The target was HPr-rel-A system PqqD family peptide chaperone, from Psychrosphaera.

Target sequence: MLKFRSNTVTRTHEGHGTYIYNIKLSETLFIPIDVETFFTALSSGVENKSELTEVIVQDLDCSEEHAMLAVDNTLNSLQQRALIES

Starting nanobody (VHH), numbered sequentially along the chain: QVQLQESGGGLVQAGGSLRLSCAASGRTDILNAMGWFRQAPGKEREFVAAVILLGDKTYYADSVKGRFTISRDNAKNTVFLQMNSLKPEDTAVYYCAGSNALLISASESDYDYWGKGTQVTVSS

A model of the two together, with the target as the first chain:
């Protein structure tokens, strides 16, 4: 299951996006509103990457290849910061 | 891959303005964010501004808010940095950066592609 760790702190600015950090993280991340569904799915948890890829294809109206790369790169970035469970 | 090429740097007096451009080429269809970092002599490279290409959301470092504006051409391959009210402390090499990820970060390790940089010098 892919899901945000319980110690991940988020703050959403309606109409702009979501601010994410772990309390031990020395930096913060910004997630634009255009991909809010992606991050809502991670908050609830998903079984695998293909669920996230489908969300991105739908929300961004992009190719499956583009969505897979974007999901992979985003998950890697979050994992490197210990923000998600795998 | 993606290649990034900066232009528009130069010498300007304090209080003046410059507009930097960054042209992307190659597989630009997979590029989700573009932005600017800068490095002054003897300092670490620091985040300046970025834009998410899928929704035109923009983000700025506190030191440049209100003075710098990041924008993009509707052709989608070029990003601009309009720098107004320039100060001597803005003197740096400005680097264009690009990312395949769906997030904006002030960390240079989250950017996959980099230009060679363009010098901006602000005289007092």
């Amino acid at each position: 299951m892919l899901k945000f760790r319980s110690n991940t702190v988020t703050r959403t600015h309606e109409g702009h996006g979501t601010y994410i950090y772990n309390i031990k993280l020395s930096e913060t991340l910004f997630i634009p509103i255009d991909v809010e569904t992606f991050f809502t799915a991670l908050s609830s948890g998903v079984e695998n990457k293909s669920e996230l890829t489908e969300v991105i294809v739908q929300d961004l109206d992009c190719s499956e290849e583009h969505a897979m790369l974007a999901v992979d790169n985003t998950l890697n970035s979050l994992q490197q910061r210990a923000l998600i469970e795998s | 891959q993606v290649q990034l090429q900066e232009s528009g740097g130069g010498l300007v007096q304090a209080g003046g303005s410059l507009r930097l451009s960054c042209a992307a080429s190659g597989r630009t269809d997979i590029l989700n964010a573009m932005g600017w970092f800068r490095q002054a002599p003897g300092k670490e490279r620091e985040f300046v501004a970025a834009v998410i290409l899928l929704g035109d959301k923009t983000y700025y470092a506190d030191s440049v808010k209100g003075r710098f504006t990041i924008s993009r051409d509707n052709a989608k391959n070029t990003v601009f940095l309009q720098m107004n009210s320039l100060k001597p402390e803005d003197t740096a090499v400005y680097y264009c950066a690009g990312s395949n990820a769906l997030l904006i970060s002030a960390s240079e390790s989250d950017y996959d592609y980099w230009g060679k940089g363009t010098q901006v010098t602000v005289s007092s």

All structures and binding outcomes described here were predicted by computation, and none was measured.

The first mutant carried leucine in place of Ile104 in the binder's CDR3, and its predicted affinity declined. Both residues made a backbone-to-backbone hydrogen bond with Phe30, on a target strand, and the neighbouring binder Leu103 gained packing against target Ile31. These contacts did not explain the decline. The starting design remained the parent.

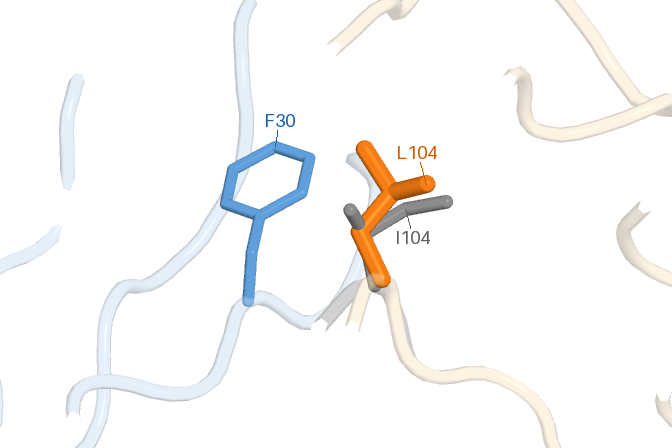
Leucine in place of binder Ile104 beside target Phe30, with the old side chain in gray, the new one in orange and the target in blue. Dashes in these pictures mark polar contacts in a single prediction; only those that persist from model to model count as bonds in the text.

With valine in place of Leu54 in CDR2 and arginine in place of Ile104, predicted binding fell sharply. In the parent, Leu54 rested against target Leu60 and Ile104 paired with target Phe30, but the mutant could not be placed reliably. Shortening one hydrophobic side chain and introducing charge at another may both have contributed.

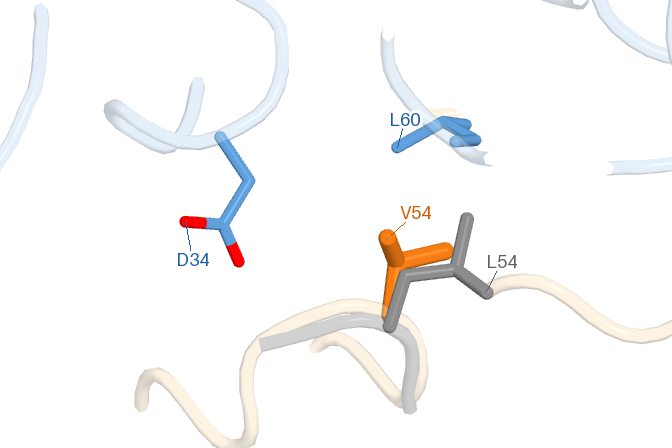
Valine in place of binder Leu54, laid onto the parent's pose near target Asp34 and Leu60.

Glutamate in place of Asn100, proline in place of Leu103 and alanine in place of Ser107 were together predicted to weaken binding greatly relative to the parent. Of these CDR3 residues, Asn100 had packed against target Asn73, while the others only grazed the target. No dependable complex emerged. Proline might have distorted the backbone beside the pairing with target Phe30, although its effect was not isolated.

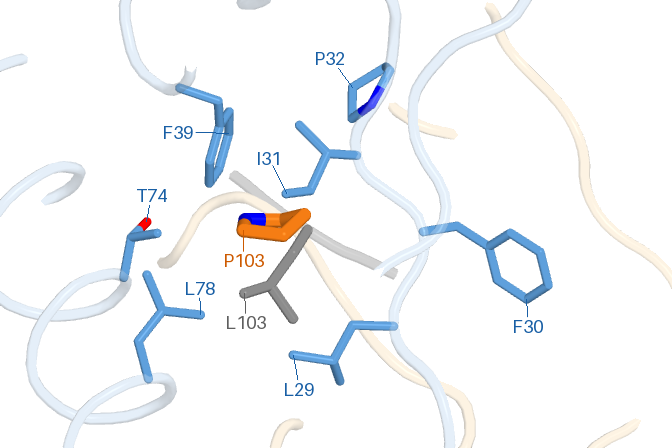
Proline in place of binder Leu103, laid onto the parent's pose near target Leu29, Phe30, Ile31, Thr74 and Leu78.

Valine in place of Leu102 in the binder was expected to lower affinity substantially. This CDR3 leucine had packed among target Val35, Ile56 and Ala70, with its backbone hydrogen-bonded to target Thr74. The single edit left the binding mode uncertain, suggesting that valine was too short to fill this hydrophobic pocket well.

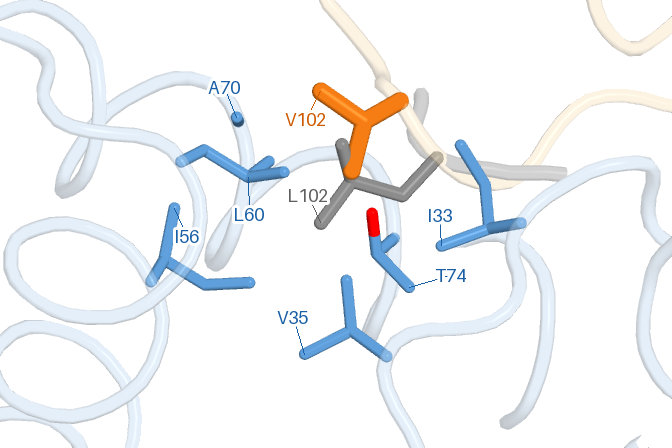
Valine in place of binder Leu102, among target Ile33, Val35, Ile56, Leu60, Ala70 and Thr74.

For the mutant with glutamate in place of Asp110 in CDR3, computed affinity held roughly steady. The longer acid retained the hydrogen bond to Ser77 and the salt bridge to Arg81 on a target helix, while binder Ser105 lost its hydrogen bond to that arginine. Either carboxylate apparently suited the site, and the edit was not carried forward.

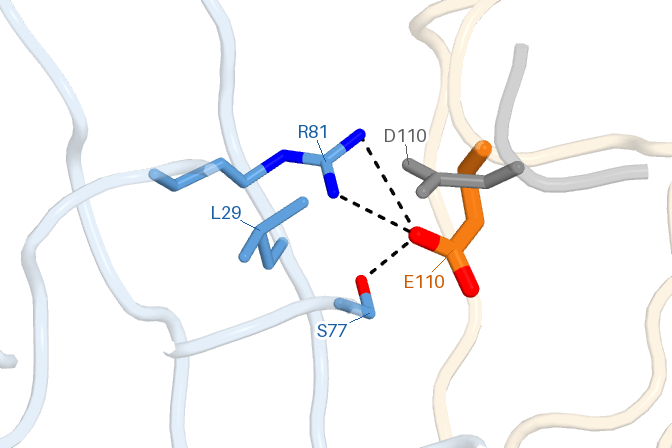
Glutamate in place of binder Asp110, near target Leu29, Ser77 and Arg81.

With glycine in place of Ala101 and glutamate in place of Asp110, modelled binding rose markedly. Glycine gave up the alanine's packing on target Asn73, while Glu110 kept the acid's polar contacts and also lay against target Arg81. Binder Leu103 gained packing on target Ile31, and binder Ser109 replaced Ser105 in hydrogen bonding to the arginine. Since glutamate alone had made little difference, the gain pointed to glycine, by itself or in concert with glutamate. Its flexible backbone may have let CDR3 settle more favorably. This mutant became the parent.

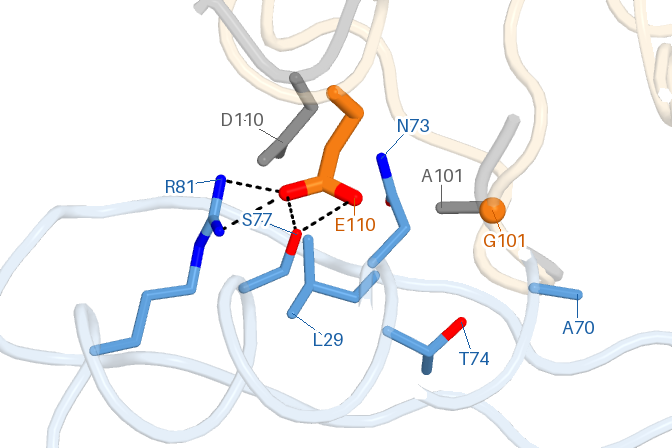
Glutamate in place of binder Asp110 and glycine in place of Ala101, near target Ala70, Asn73, Thr74, Ser77 and Arg81.

Tyrosine in place of Gly55, leucine in place of Ile104 and serine in place of Glu110 gave much weaker predicted binding than the parent. Tyr55 in CDR2 added packing on target Pro32, Asp34, Val35 and Leu60, and Leu104 preserved the contacts with target Phe30. However, Ser110 offered only a hydrogen bond to target Arg81, and binder Leu102 lost its packing on target Val35. The missing salt bridge was a plausible cause, though Leu104 had also been unfavorable alone.

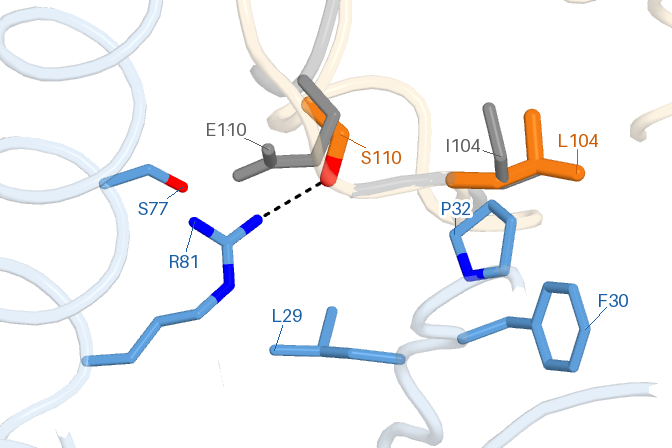
Leucine in place of binder Ile104 and serine in place of Glu110, near target Phe30, Pro32, Ser77 and Arg81.

Phenylalanine in place of Ile52 in the binder's CDR2 was expected to raise affinity. Isoleucine had packed only on target Pro32, whereas the ring also reached target Asp34, Val35 and Leu60. Binder Leu54 gained contact with target Asp34, and binder Lys57 with target Phe30 and Pro32, although binder Tyr59 no longer rested on Phe30. The broad aromatic surface probably covered this largely nonpolar patch more fully. The edit was carried forward.

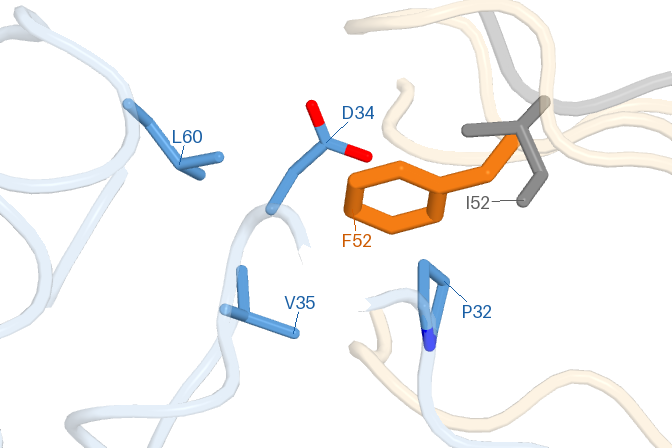
Phenylalanine in place of binder Ile52, beside target Pro32, Asp34, Val35 and Leu60.

For the mutant with glycine in place of Arg27, valine in place of Leu102 and isoleucine in place of Asp112, predicted affinity declined. The CDR1 salt bridge from Arg27 to target Glu65 disappeared, as did the CDR3 hydrogen bond from Asp112 to target Asn73. Val102 still met target Val35, Phe38 and Thr74 but fell short of Ile56 and Ala70. Each edit removed an interaction, so the loss could not be assigned to any one.

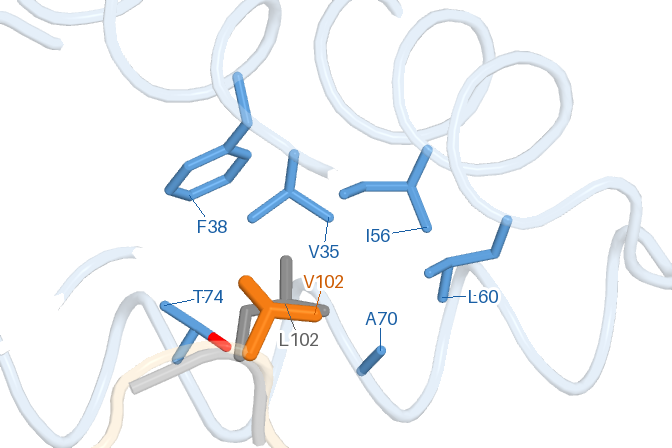
Valine in place of binder Leu102, among target Val35, Phe38, Ile56, Leu60, Ala70 and Thr74.

With glutamate in place of Lys57, leucine in place of Asn100 and tyrosine in place of Leu102, computed binding rose. Tyr102 occupied the pocket formed by target Val35, Phe38, Ile56 and Ala70, keeping the backbone bond to Thr74. Leu100 packed against target Asn73, which the parent's asparagine had only brushed, and binder Gly101 gained a backbone hydrogen bond to the same residue. In CDR2, Glu57 exchanged a salt bridge with target Asp34 for a close approach of like charges, while binder Phe52 and Leu54 lost some packing. The CDR3 changes seemed to outweigh those costs, and all three edits passed into the new parent.

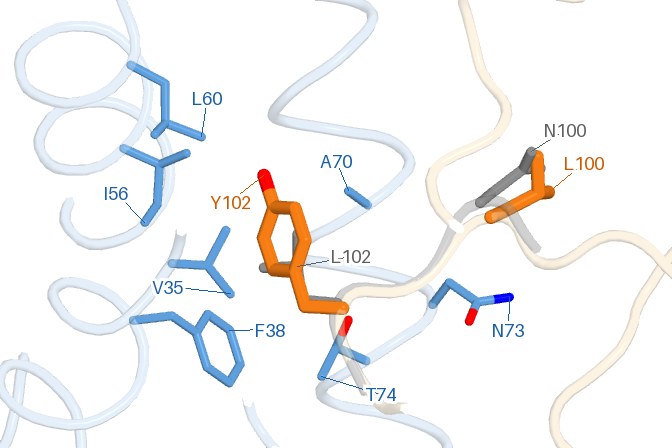
Tyrosine in place of binder Leu102 and leucine in place of Asn100, near target Val35, Phe38, Ile56, Ala70, Asn73 and Thr74.

Leucine in place of Tyr102 and aspartate in place of Glu110 weakened modelled binding relative to the parent. Both restored residues kept the same target partners, and binder Leu54 and Tyr59 even gained packing, so the contacts offered no clear explanation. The larger tyrosine may have filled the pocket better, but a contribution from the acid's length could not be excluded.

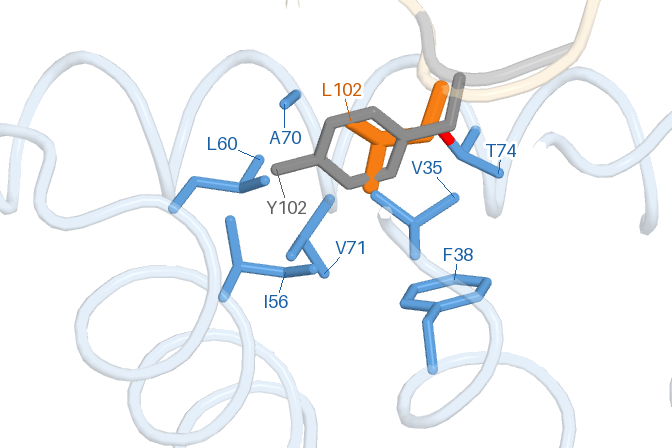
Leucine in place of binder Tyr102, among target Val35, Phe38, Ile56, Ala70, Val71 and Thr74.

Tryptophan in place of Asn32 and aspartate in place of Leu54 were expected to lower the binder's affinity greatly. The CDR1 tryptophan traded a hydrogen bond to target His66 for packing on target Leu60, Cys62 and Ala70. Asp54 brought negative charge close to target Asp34, where leucine had made only light contact. In CDR3, Gly101 and Asp112 lost their hydrogen bonds to target Asn73, and Tyr102 its packing on target Phe38. Repulsion and displacement by the bulky indole were both possible causes.

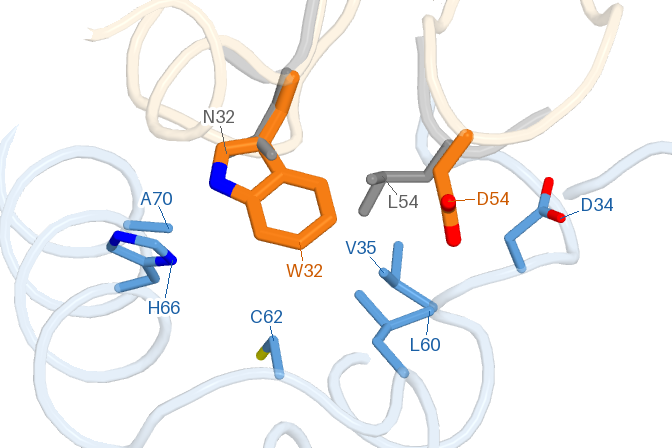
Tryptophan in place of binder Asn32 and aspartate in place of Leu54, near target Asp34, Leu60, Cys62, His66 and Ala70.

For the mutant with phenylalanine in place of both Tyr59 and Leu100, and lysine in place of Glu110, predicted affinity dropped steeply. In the parent, Tyr59 had scarcely reached target Thr28, Leu100 had rested on target Asn73, and Glu110 had engaged target Ser77 and Arg81. No reliable arrangement was found for the mutant. Charge reversal opposite the arginine was a likely liability, although the other edits may have added to it.

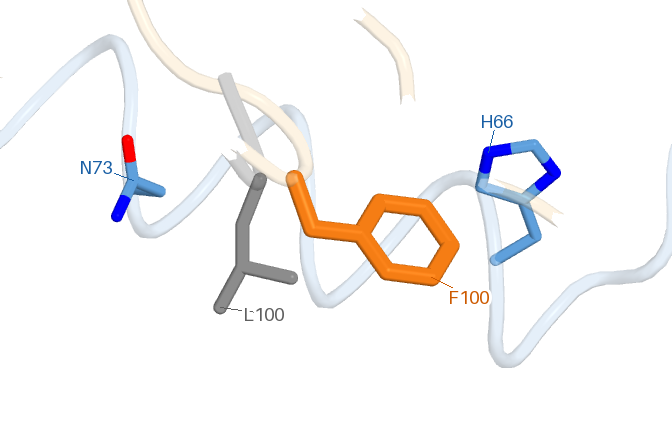
Phenylalanine in place of binder Leu100, laid onto the parent's pose near target His66 and Asn73.

With serine in place of Tyr102, computed binding fell far below that of the parent, and the complex could no longer be modelled with confidence. Serine could in principle have kept the backbone bond to target Thr74, but it was too small and polar to replace a ring among target Val35, Phe38, Ile56 and Ala70. Like the earlier valine edit, this suggested that the position needed hydrophobic bulk.

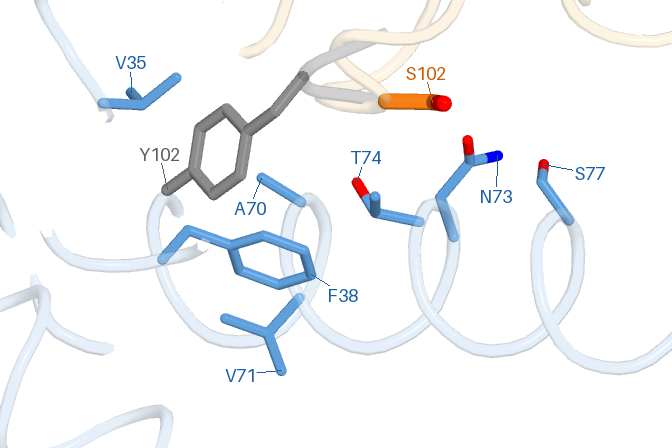
Serine in place of binder Tyr102, laid onto the parent's pose near target Val35, Phe38, Ala70, Val71 and Thr74.

Histidine in place of each of Asp29, Leu54 and Leu100 was predicted to weaken binding considerably. His29 in CDR1 remained at the edge of target His66, His54 gained packing on target Leu60, and His100 still lay against target Asn73. Binder Tyr102 also gained packing on target Thr74. Nothing in these contacts accounted for so large a loss.

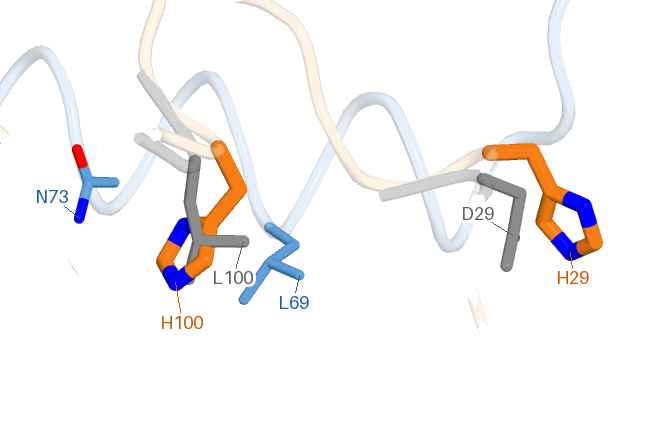
Histidine in place of binder Leu100 and Asp29, shown with target Leu69 and Asn73.

Methionine in place of Ile104 in the binder was expected to leave affinity essentially intact. It preserved the backbone bond to target Phe30 and the packing on Phe30 and Pro32, while binder Glu57 no longer sat close to target Asp34. The flexible nonpolar chain apparently fitted this strand, though why leucine had fared worse in the starting design remained unclear. The parent was retained.

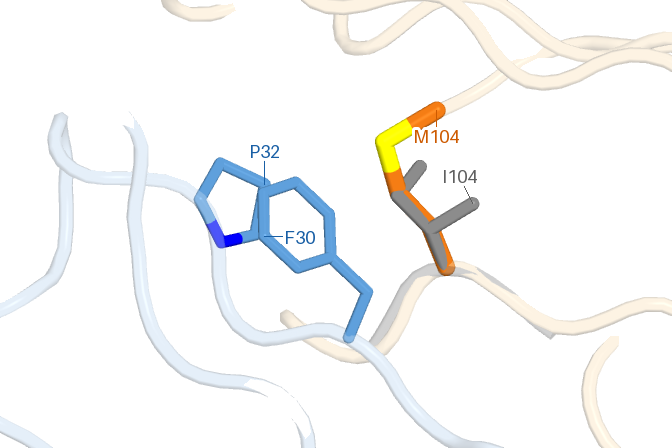
Methionine in place of binder Ile104, beside target Phe30 and Pro32.

The best design overall therefore carried Phe52, Glu57, Leu100, Gly101, Tyr102 and Glu110. It had a confidently modelled interface and was predicted to bind far better than the starting nanobody.

Final sequence: QVQLQESGGGLVQAGGSLRLSCAASGRTDILNAMGWFRQAPGKEREFVAAVFLLGDETYYADSVKGRFTISRDNAKNTVFLQMNSLKPEDTAVYYCAGSLGYLISASESEYDYWGKGTQVTVSS

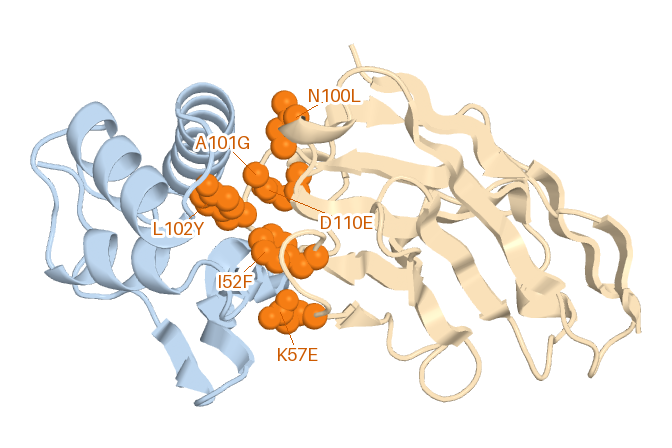
The whole final complex, with the target in pale blue, the binder in pale orange and side chains that differ from the start as orange spheres.

Taken together, the predictions favored a binder anchored through CDR3. Position 102 called for a large, mostly hydrophobic side chain among target Val35, Phe38, Ile56 and Ala70: leucine served, and tyrosine featured in the best design. Glycine was favored at 101, accompanied by leucine at 100 against target Asn73, although that leucine was never tested alone. Isoleucine or methionine suited position 104, whose backbone paired with target Phe30, and an acid suited 110, facing target Ser77 and Arg81. In CDR2, phenylalanine was preferred at 52, over target Pro32 and Val35. CDR1 retained Arg27, Ile30 and Asn32 against target Glu65, Leu69 and His66, respectively.

The clearest edits to avoid in the binder were valine or serine at 102 and leucine at 104, each predicted to be unfavorable alone. Removing or reversing the charge at 110, proline at 103, arginine at 104, tryptophan at 32 and aspartate at 54 were suspect, but were seen only alongside other edits. Glu57 was likewise inherited as part of a group, and did not establish a preference for an acid beside target Asp34. Added packing elsewhere did not rescue predicted binding in mutants that lost both pocket contacts and polar bonds from CDR3.